# Designing a minibinder against a bacterial cupin

The target is a bacterial cupin type-2 domain-containing protein.

Target sequence: MEHFTIATVAEESPDFRRVLWTGQHLQLVIMTIPPGSEIGEEVHPDHDQILTFVSGVGEATVAGEKKKIEQGDLVVVPAGTRHNFVNVGPNPLVLYTVYGPPEHPPGTRHRTKAEADSAEHADR

Starting binder sequence: RKLIEIKKDKDKEFDSFEEALEEAKKKVKEIDPDLKSVKVIPQEDSNAYIVEFEGGDDIYGVIRYDKEKDKFKLLSLFKYDR

Predicted starting complex, target first:
Amino acid sequence: MEHFTIATVAEESPDFRRVLWTGQHLQLVIMTIPPGSEIGEEVHPDHDQILTFVSGVGEATVAGEKKKIEQGDLVVVPAGTRHNFVNVGPNPLVLYTVYGPPEHPPGTRHRTKAEADSAEHADR
Amino acid sequence: RKLIEIKKDKDKEFDSFEEALEEAKKKVKEIDPDLKSVKVIPQEDSNAYIVEFEGGDDIYGVIRYDKEKDKFKLLSLFKYDR
Repeated sequence: MEHFTIATVAEESPDFRRVLWTGQHLQLVIMTIPPGSEIGEEVHPDHDQILTFVSGVGEATVAGEKKKIEQGDLVVVPAGTRHNFVNVGPNPLVLYTVYGPPEHPPGTRHRTKAEADSAEHADR
Repeated sequence: RKLIEIKKDKDKEFDSFEEALEEAKKKVKEIDPDLKSVKVIPQEDSNAYIVEFEGGDDIYGVIRYDKEKDKFKLLSLFKYDR
């Protein structure tokens, strides 16, 4: 059994992004976005994503629509949808997210957004 | 405790941190005329600053620097629910 006290695990993480589990069809990832930072605008052409926010205050932009994000909110981002999440609050914006299918290499850890951005710009 | 957002002009940009900070102070003084001091806390992993406003209320601001535009933006002002 893969079992996570997911809110605690996500809140204790020092990493901007950390892959917790990768299955054949789904991938569990936790993220901590520092104040004034963001995930970064992107499109995943072949992946759906569900994001669940544990703590903090954010602003989601999905397909051009903006919405305030608070603790306990869930956002669905279908494949091919342009999206971003900005931490507009004074505390970390903490979330766990599921990709379908897996997006990141298993065991990926990005301590900072800069590290995560460098990984995304690598030729694949 | 719950953060309560204080309304501001979301789209306003500034040429300097000091200009963004003065706008934040102006808004805070409208809500808390007893504002005593301001503490600026640079964020290590982002181009942002947390600004703490000491006065009658606990008020916090987030100012972000956009390197591409060379502009500052007051992203938010918050106070804690009592």

Both the structures and the verdicts on binding come from computed predictions of the interface, and none has been tested by experiment.

## The binder's loops and the sheet between them

The first step is D45E. Asp45, in a binder loop, only grazes the target's Pro34, Ser37, Arg111 and Thr112. The D45E variant is predicted to keep about the affinity of the starting design. The longer glutamate rests against the target's Thr112, and binder Ser76 settles against the target's Val88, while binder Val62 leaves the target's Pro90. These small shifts may cancel out. The starting design remains the current lead.

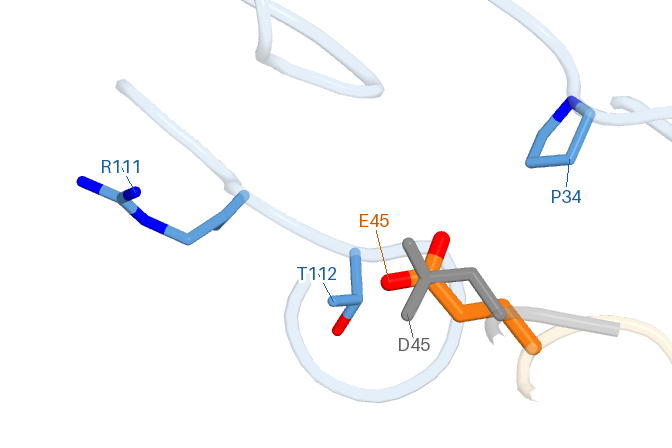
D45E near the target's Pro34, Arg111 and Thr112, with the old side chain in gray, the new one in orange and target residues in blue. The close-ups each come from a single predicted structure, whose polar contacts are dashed; the text counts only contacts that most of the models share.

The next step combines Y60F, L74P and F78Y, all on binder strands. Tyr60 lies against the target's Pro90, Phe78 covers its Val57, Gly89 and Pro90, and Leu74 has no steady partner. Under these mutations, the predicted interface becomes much weaker, and the lead stays. The binder cannot be placed reliably. Proline lacks the backbone NH that strands use for pairing, so L74P is a suspect, but the three effects cannot be separated.

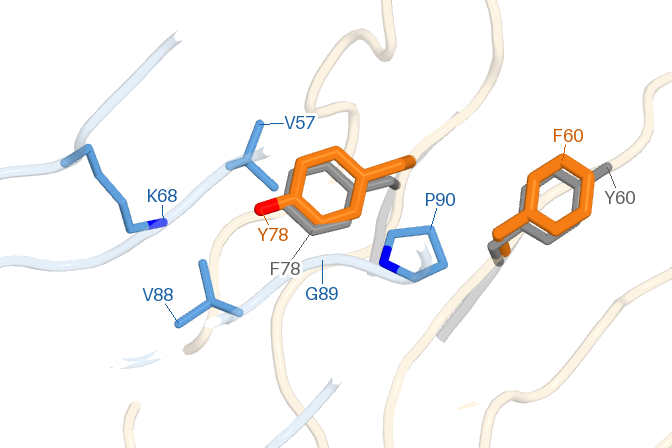
F78Y and Y60F with the target's Val57, Lys68, Val88, Gly89 and Pro90.

Now take F78Y alone, which adds a hydroxyl to the ring covering the target's Val57, Gly89 and Pro90. Swap it in and the design ends up a weaker predicted binder, so Phe78 stays. Tyrosine only skims those residues and the target's Lys68 and Val88. This largely nonpolar patch probably has little room for a hydroxyl, or no good partner for one.

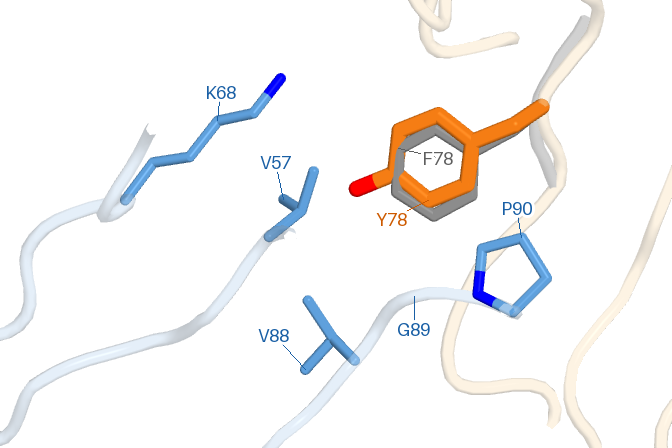
F78Y with the target's Val57, Lys68, Val88, Gly89 and Pro90.

D45L, I50E and F78M change the binder's lightly engaged Asp45, its Phe78 ring, and Ile50, a strand residue touching the target's Pro35 and Pro90. Here's the takeaway: predicted binding deteriorates sharply, and the set is dropped. No dependable complex emerges. A charge against two nonpolar proline rings is plausibly costly, although losing the aromatic ring could matter too.

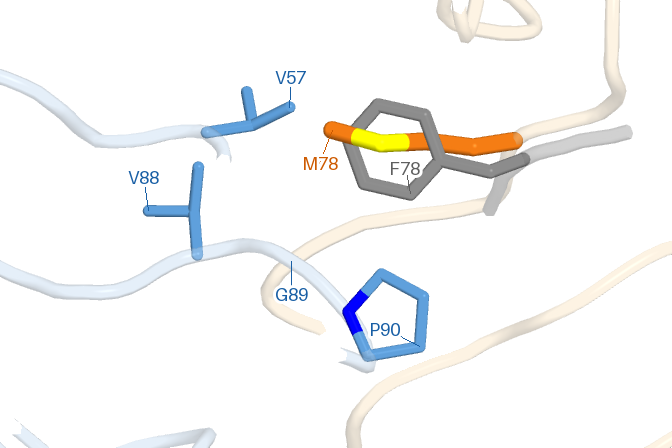
F78M with the target's Val57, Val88, Gly89 and Pro90.

L75I alters a binder loop residue that brushes the target's Gly36 and Asn87. The variant is predicted to lose much of its affinity, so Leu75 stays. Its position on the target becomes uncertain, which such slight contacts do not explain. Isoleucine branches closer to the backbone and may disturb the loop's shape.

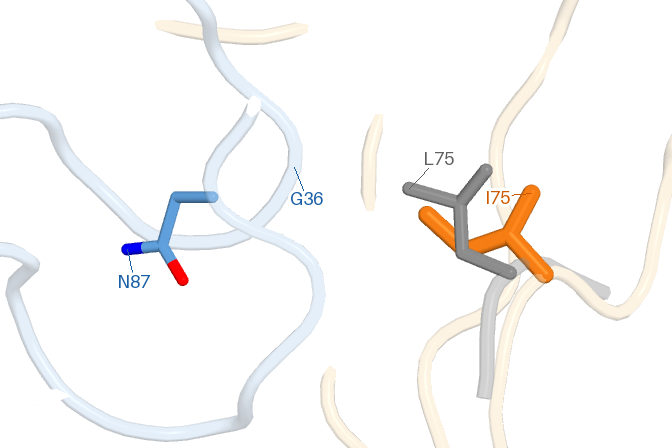
L75I near the target's Gly36 and Asn87.

This step joins D45W, S46E and Y80N. Beside the loosely held Asp45, binder Ser46 hydrogen-bonds to the backbone of the target's Pro35 and touches its Ser37. Binder Tyr80 hydrogen-bonds to the target's Asn91. Under this trio, the modelled interface becomes far weaker, and the lead is unchanged. No binding arrangement can be trusted. Added bulk in the loop or a shortened reach at position 80 could be responsible.

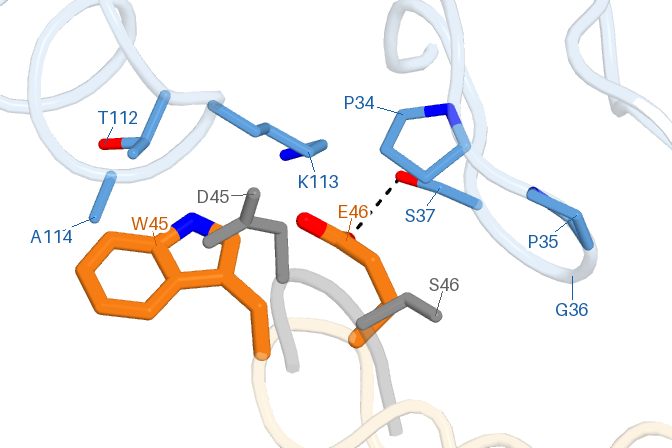
S46E and D45W with the target's Pro34 to Ser37 and Thr112 to Ala114.

## Around the target's Gly36, Glu38 and Lys68

R64H replaces a binder strand residue with several jobs. Arg64 lies against the target's Gly36, hydrogen-bonds to its backbone and forms a salt bridge with the target's Glu38. Swap in histidine and the binder is expected to end up weaker, so arginine stays. Only a faint contact with Gly36 remains. Shorter and mostly uncharged, histidine probably cannot serve both the backbone and the acid.

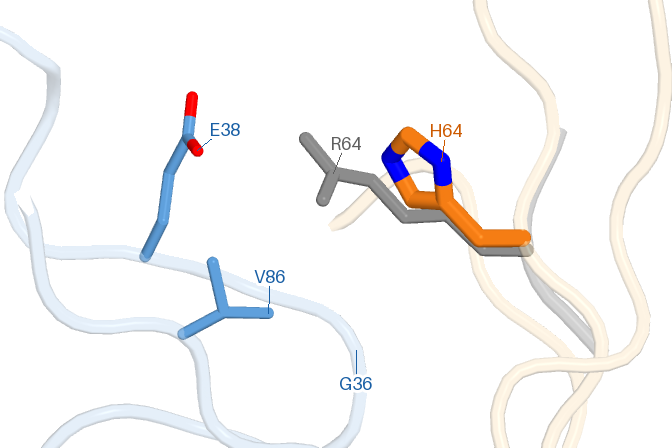
R64H with the target's Gly36, Glu38 and Val86.

Next come E5R, A48Y and Y60F. Binder Glu5 forms a salt bridge with the target's Lys68, Ala48 sits against its Gly36, and Tyr60 meets its Pro90. The takeaway is that computed binding deteriorates greatly, and none is kept. The complex is left ill defined. Arginine would face a like charge, and tyrosine may crowd a spot where a methyl group fits, but neither effect is isolated.

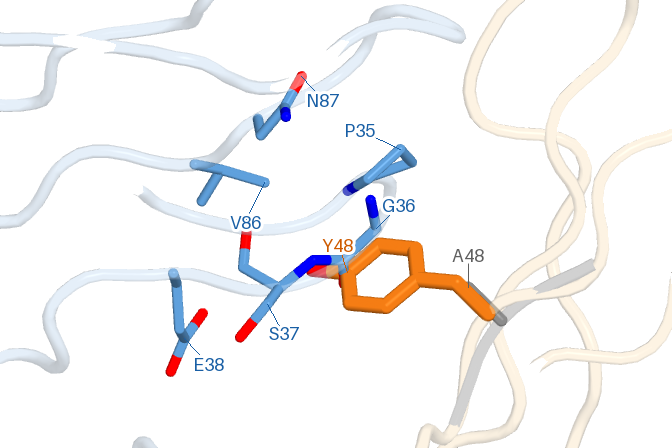
A48Y, laid onto the earlier design's pose, with the target's Pro35 to Glu38, Val86 and Asn87.

## The target's Val88 to Pro90 and the surfaces nearby

S76P changes a binder loop serine that hydrogen-bonds to the backbone of the target's Val88. The S76P variant is predicted to gain affinity, and it becomes the current lead. Proline cannot donate that bond and only grazes the target's Lys68 and Val88. Binder Val62 and Phe78 also lose touch with the target's Pro90, although Leu75 and Phe78 now rest on its Val88. The contacts do not clearly explain the gain. Proline restricts the backbone, so it may hold the loop in a shape suited to binding.

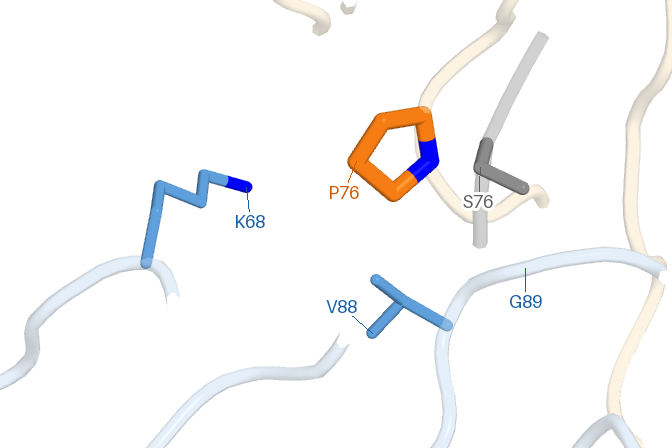
S76P with the target's Lys68, Val88 and Gly89.

On this new background come L3I, S46I and V62S. Binder Leu3 touches the target's Pro90, Ser46 meets its Pro35 and Ser37, and Val62 lies on its Gly89. Under these mutations, the interface is predicted to become much weaker, and the lead stands. The binder finds no reliable placement. Serine at 62 might weaken both a nonpolar contact and its own strand, though either isoleucine could contribute.

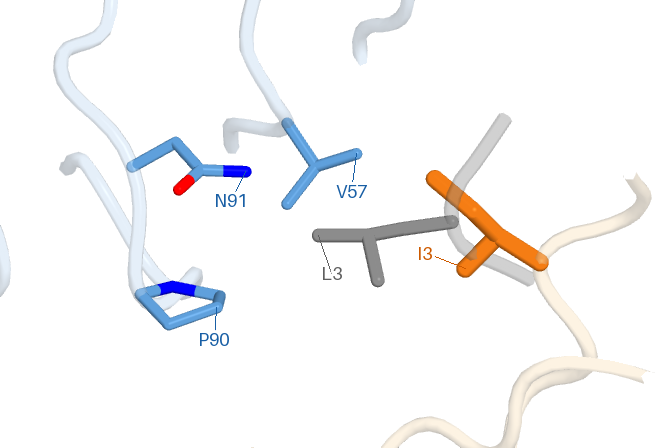
L3I, laid onto the earlier design's pose, with the target's Val57, Pro90 and Asn91.

L75K changes the binder leucine now resting on the target's Val88. Swap in lysine and the design ends up a far weaker predicted binder, so it is set aside. Lys75 hardly reaches Val88, and binder Arg64 loses its salt bridge with the target's Glu38. Since isoleucine also fared poorly, the position seems to need leucine's shape as well as its nonpolar character.

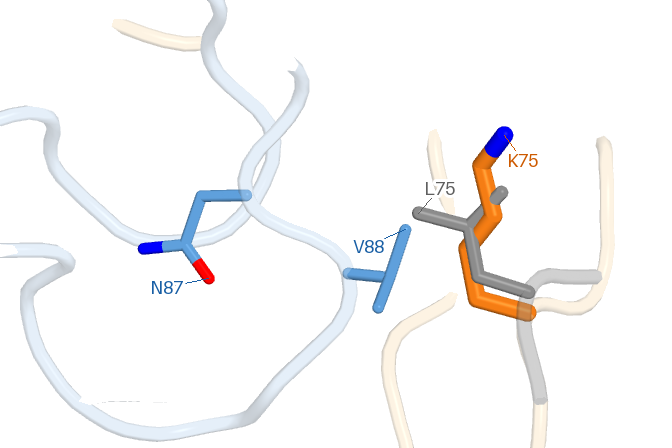
L75K with the target's Asn87 and Val88.

Consider E5D, A48T and P76Q together. Binder Glu5 pairs with the target's Lys68, Ala48 meets its Gly36, and Pro76 lightly touches its Lys68 and Val88. The takeaway: predicted binding falls steeply, and the lead holds. No convincing complex forms. A shorter acid, a bulkier residue against glycine and a looser loop are all possible causes.

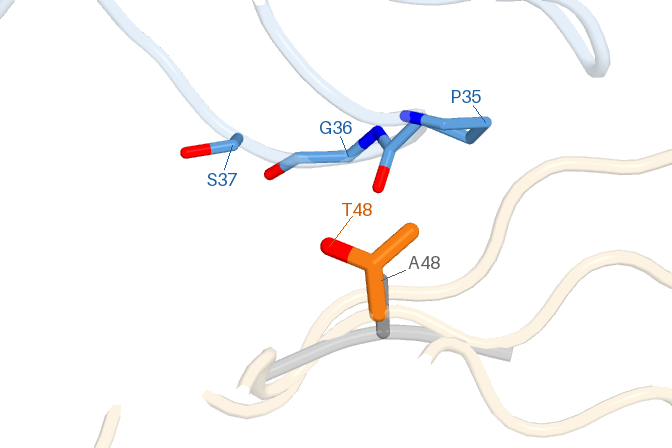
A48T, laid onto the earlier design's pose, with the target's Pro35, Gly36 and Ser37.

## The target's Pro35 loop and the Pro90 side

S46R and A48Y enlarge the binder residues facing the target's Pro35, Gly36 and Ser37, while P76S restores serine near its Val88. This variant is expected to lose a great deal of affinity and is discarded. Its placement is uncertain. Undoing the helpful proline probably costs something, and every enlargement of Ala48 has appeared in a much poorer design, though always with other mutations.

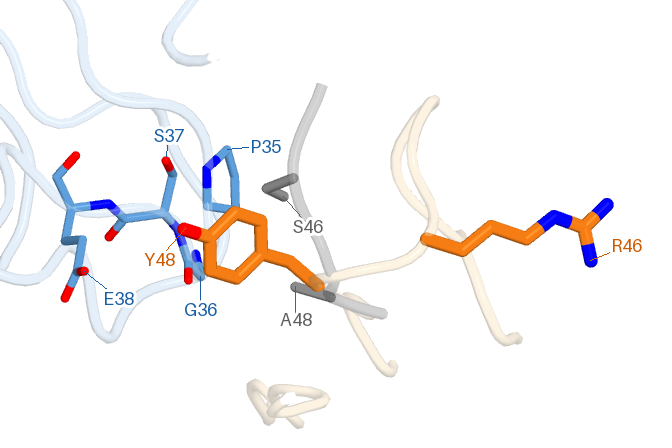
A48Y and S46R, laid onto the earlier design's pose, with the target's Pro35 to Glu38.

R64E reverses the charge of the binder arginine that engages the target's Gly36 and Glu38. Under R64E, the computed interface becomes far weaker, so Arg64 stays. Glutamate only skims Gly36. Binder Gln43 leaves the target's Pro35, Ala48 leaves its Gly36, and Val62 shifts from its Gly89 to its Pro90. Repulsion from Glu38 would explain why a negative charge does more harm than histidine.

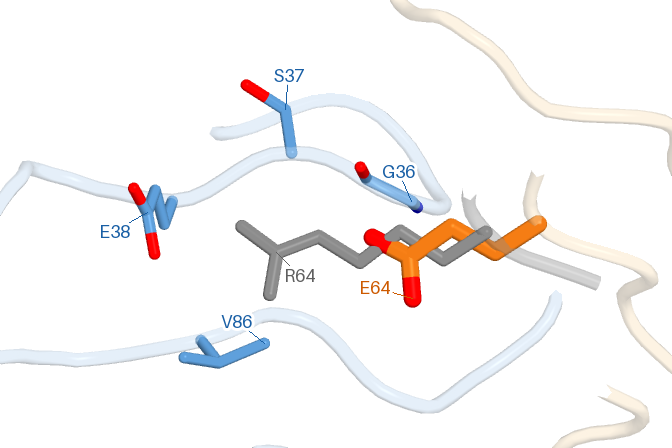
R64E with the target's Gly36, Ser37, Glu38 and Val86.

L3F, E5G and L75N alter the binder's contacts with the target's Pro90, Lys68 and Val88, respectively. Swap them in and the binder is predicted to end up much weaker, leaving the lead as it is. No well-defined complex results. Glycine cannot form the salt bridge, and Leu75 has already proved sensitive, so the effect of Phe3 is unknown.

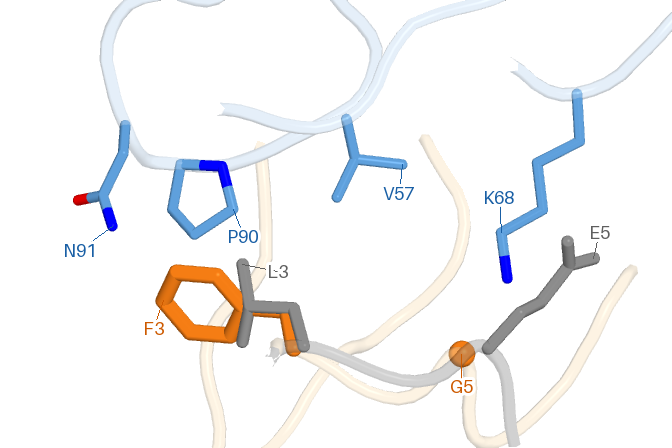
L3F and E5G with the target's Val57, Lys68, Pro90 and Asn91.

Y60I, V62S and F78S all shrink side chains on the binder's sheet. Tyr60 touches the target's Pro90, Val62 its Gly89, and Phe78 its Val57, Val88 and Gly89. Here the takeaway is that modelled binding deteriorates severely, and the mutations are dropped. The binder cannot be positioned with confidence, probably because so much nonpolar surface disappears at once.

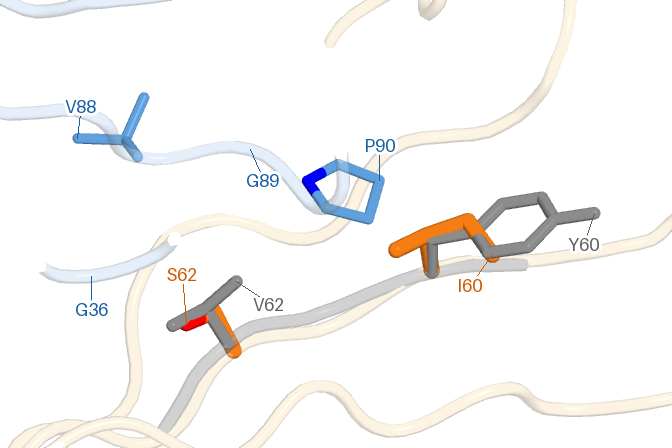
V62S and Y60I, laid onto the earlier design's pose, with the target's Gly36, Val88, Gly89 and Pro90.

Now D45E returns, with S46K and I50V. Binder Asp45 grazes the target's Pro34 and Thr112, Ser46 hydrogen-bonds to the backbone of its Pro35 and touches its Ser37, and Ile50 meets its Pro35 and Pro90. The variant is predicted to gain affinity, and all three mutations enter the current lead.

Glu45 rests on the target's Thr112 and hydrogen-bonds to the backbone of its helical Lys113 and Ala114. Lys46 has no steady partner, while Val50 keeps both prolines. Binder Glu44 gains a salt bridge with the target's Arg111, and Val62 reaches its Pro35. The loop may have traded its serine bond for a better hold near the helix, where exposed backbone NH groups would suit an acid. Yet D45E alone was neutral in the starting design, so no single mutation earns the credit.

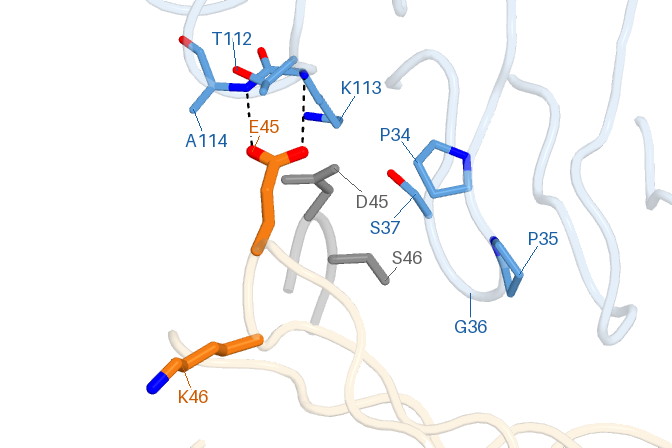
D45E and S46K with the target's Pro34 to Ser37 and Thr112 to Ala114.

Y60A trims the binder ring lying against the target's Pro90 to a methyl group. Under Y60A, the predicted interface becomes weaker, so Tyr60 stays. Alanine still touches Pro90, and binder Phe78 regains contact with it. However, binder Lys2 loses a salt bridge with the target's Glu70, and Glu45 loses its bond to the target's Lys113. The broad ring may help seat the whole binder.

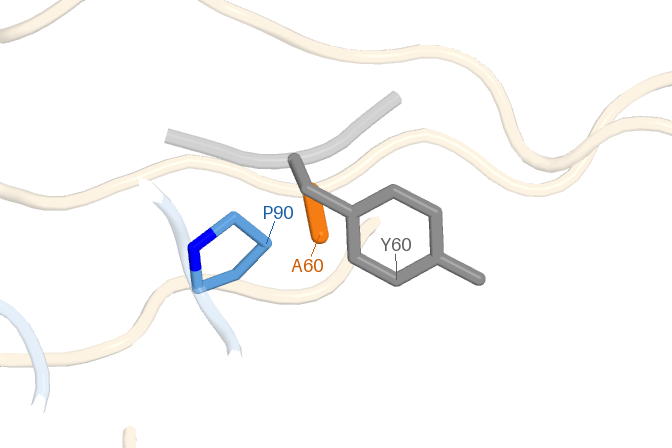
Y60A with the target's Pro90.

## What this target wants from a binder

The best design carries D45E, S46K, I50V and S76P. Its interface is modelled with confidence, and its predicted binding is far better than that of the start.

Final binder sequence: RKLIEIKKDKDKEFDSFEEALEEAKKKVKEIDPDLKSVKVIPQEEKNAYVVEFEGGDDIYGVIRYDKEKDKFKLLPLFKYDR

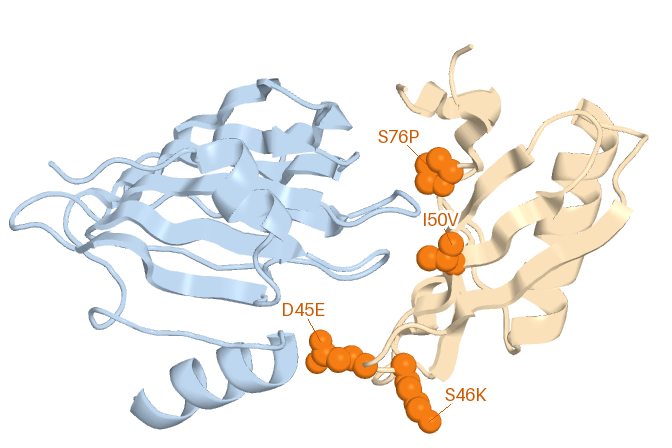
The whole final complex, with the target in pale blue, the binder in pale orange and side chains that differ from the start as orange spheres.

The predictions favor a nonpolar face over the target's Pro35, Val57 and Val88 to Pro90. Single mutations support binder Phe78, Leu75 and a large side chain such as Tyr60, along with proline at 76, probably for loop shape. Leu3, Val50 and Val62 complete this face, and a small Ala48 fits against the target's Gly36, although these positions were changed only in groups.

Around that face, the predictions favor matched polar partners. The clearest is binder Arg64, long and positive, which engages the target's Gly36 and Glu38. Binder Glu44 and Glu45 hold the target's Arg111 to Ala114, while Lys2, Glu5 and Tyr80 pair with its Glu70, Lys68 and Asn91, respectively, though their individual worth is not established.

The predictions argue against histidine or an acid at binder position 64, an added hydroxyl at 78, isoleucine or lysine at 75, and trimming Tyr60 to alanine. More tentatively, they discourage bulk at 48 and polar side chains at 50 and 62. The serine hydrogen bonds at 46 and 76 appear dispensable, since each is given up in a step that improves predicted binding.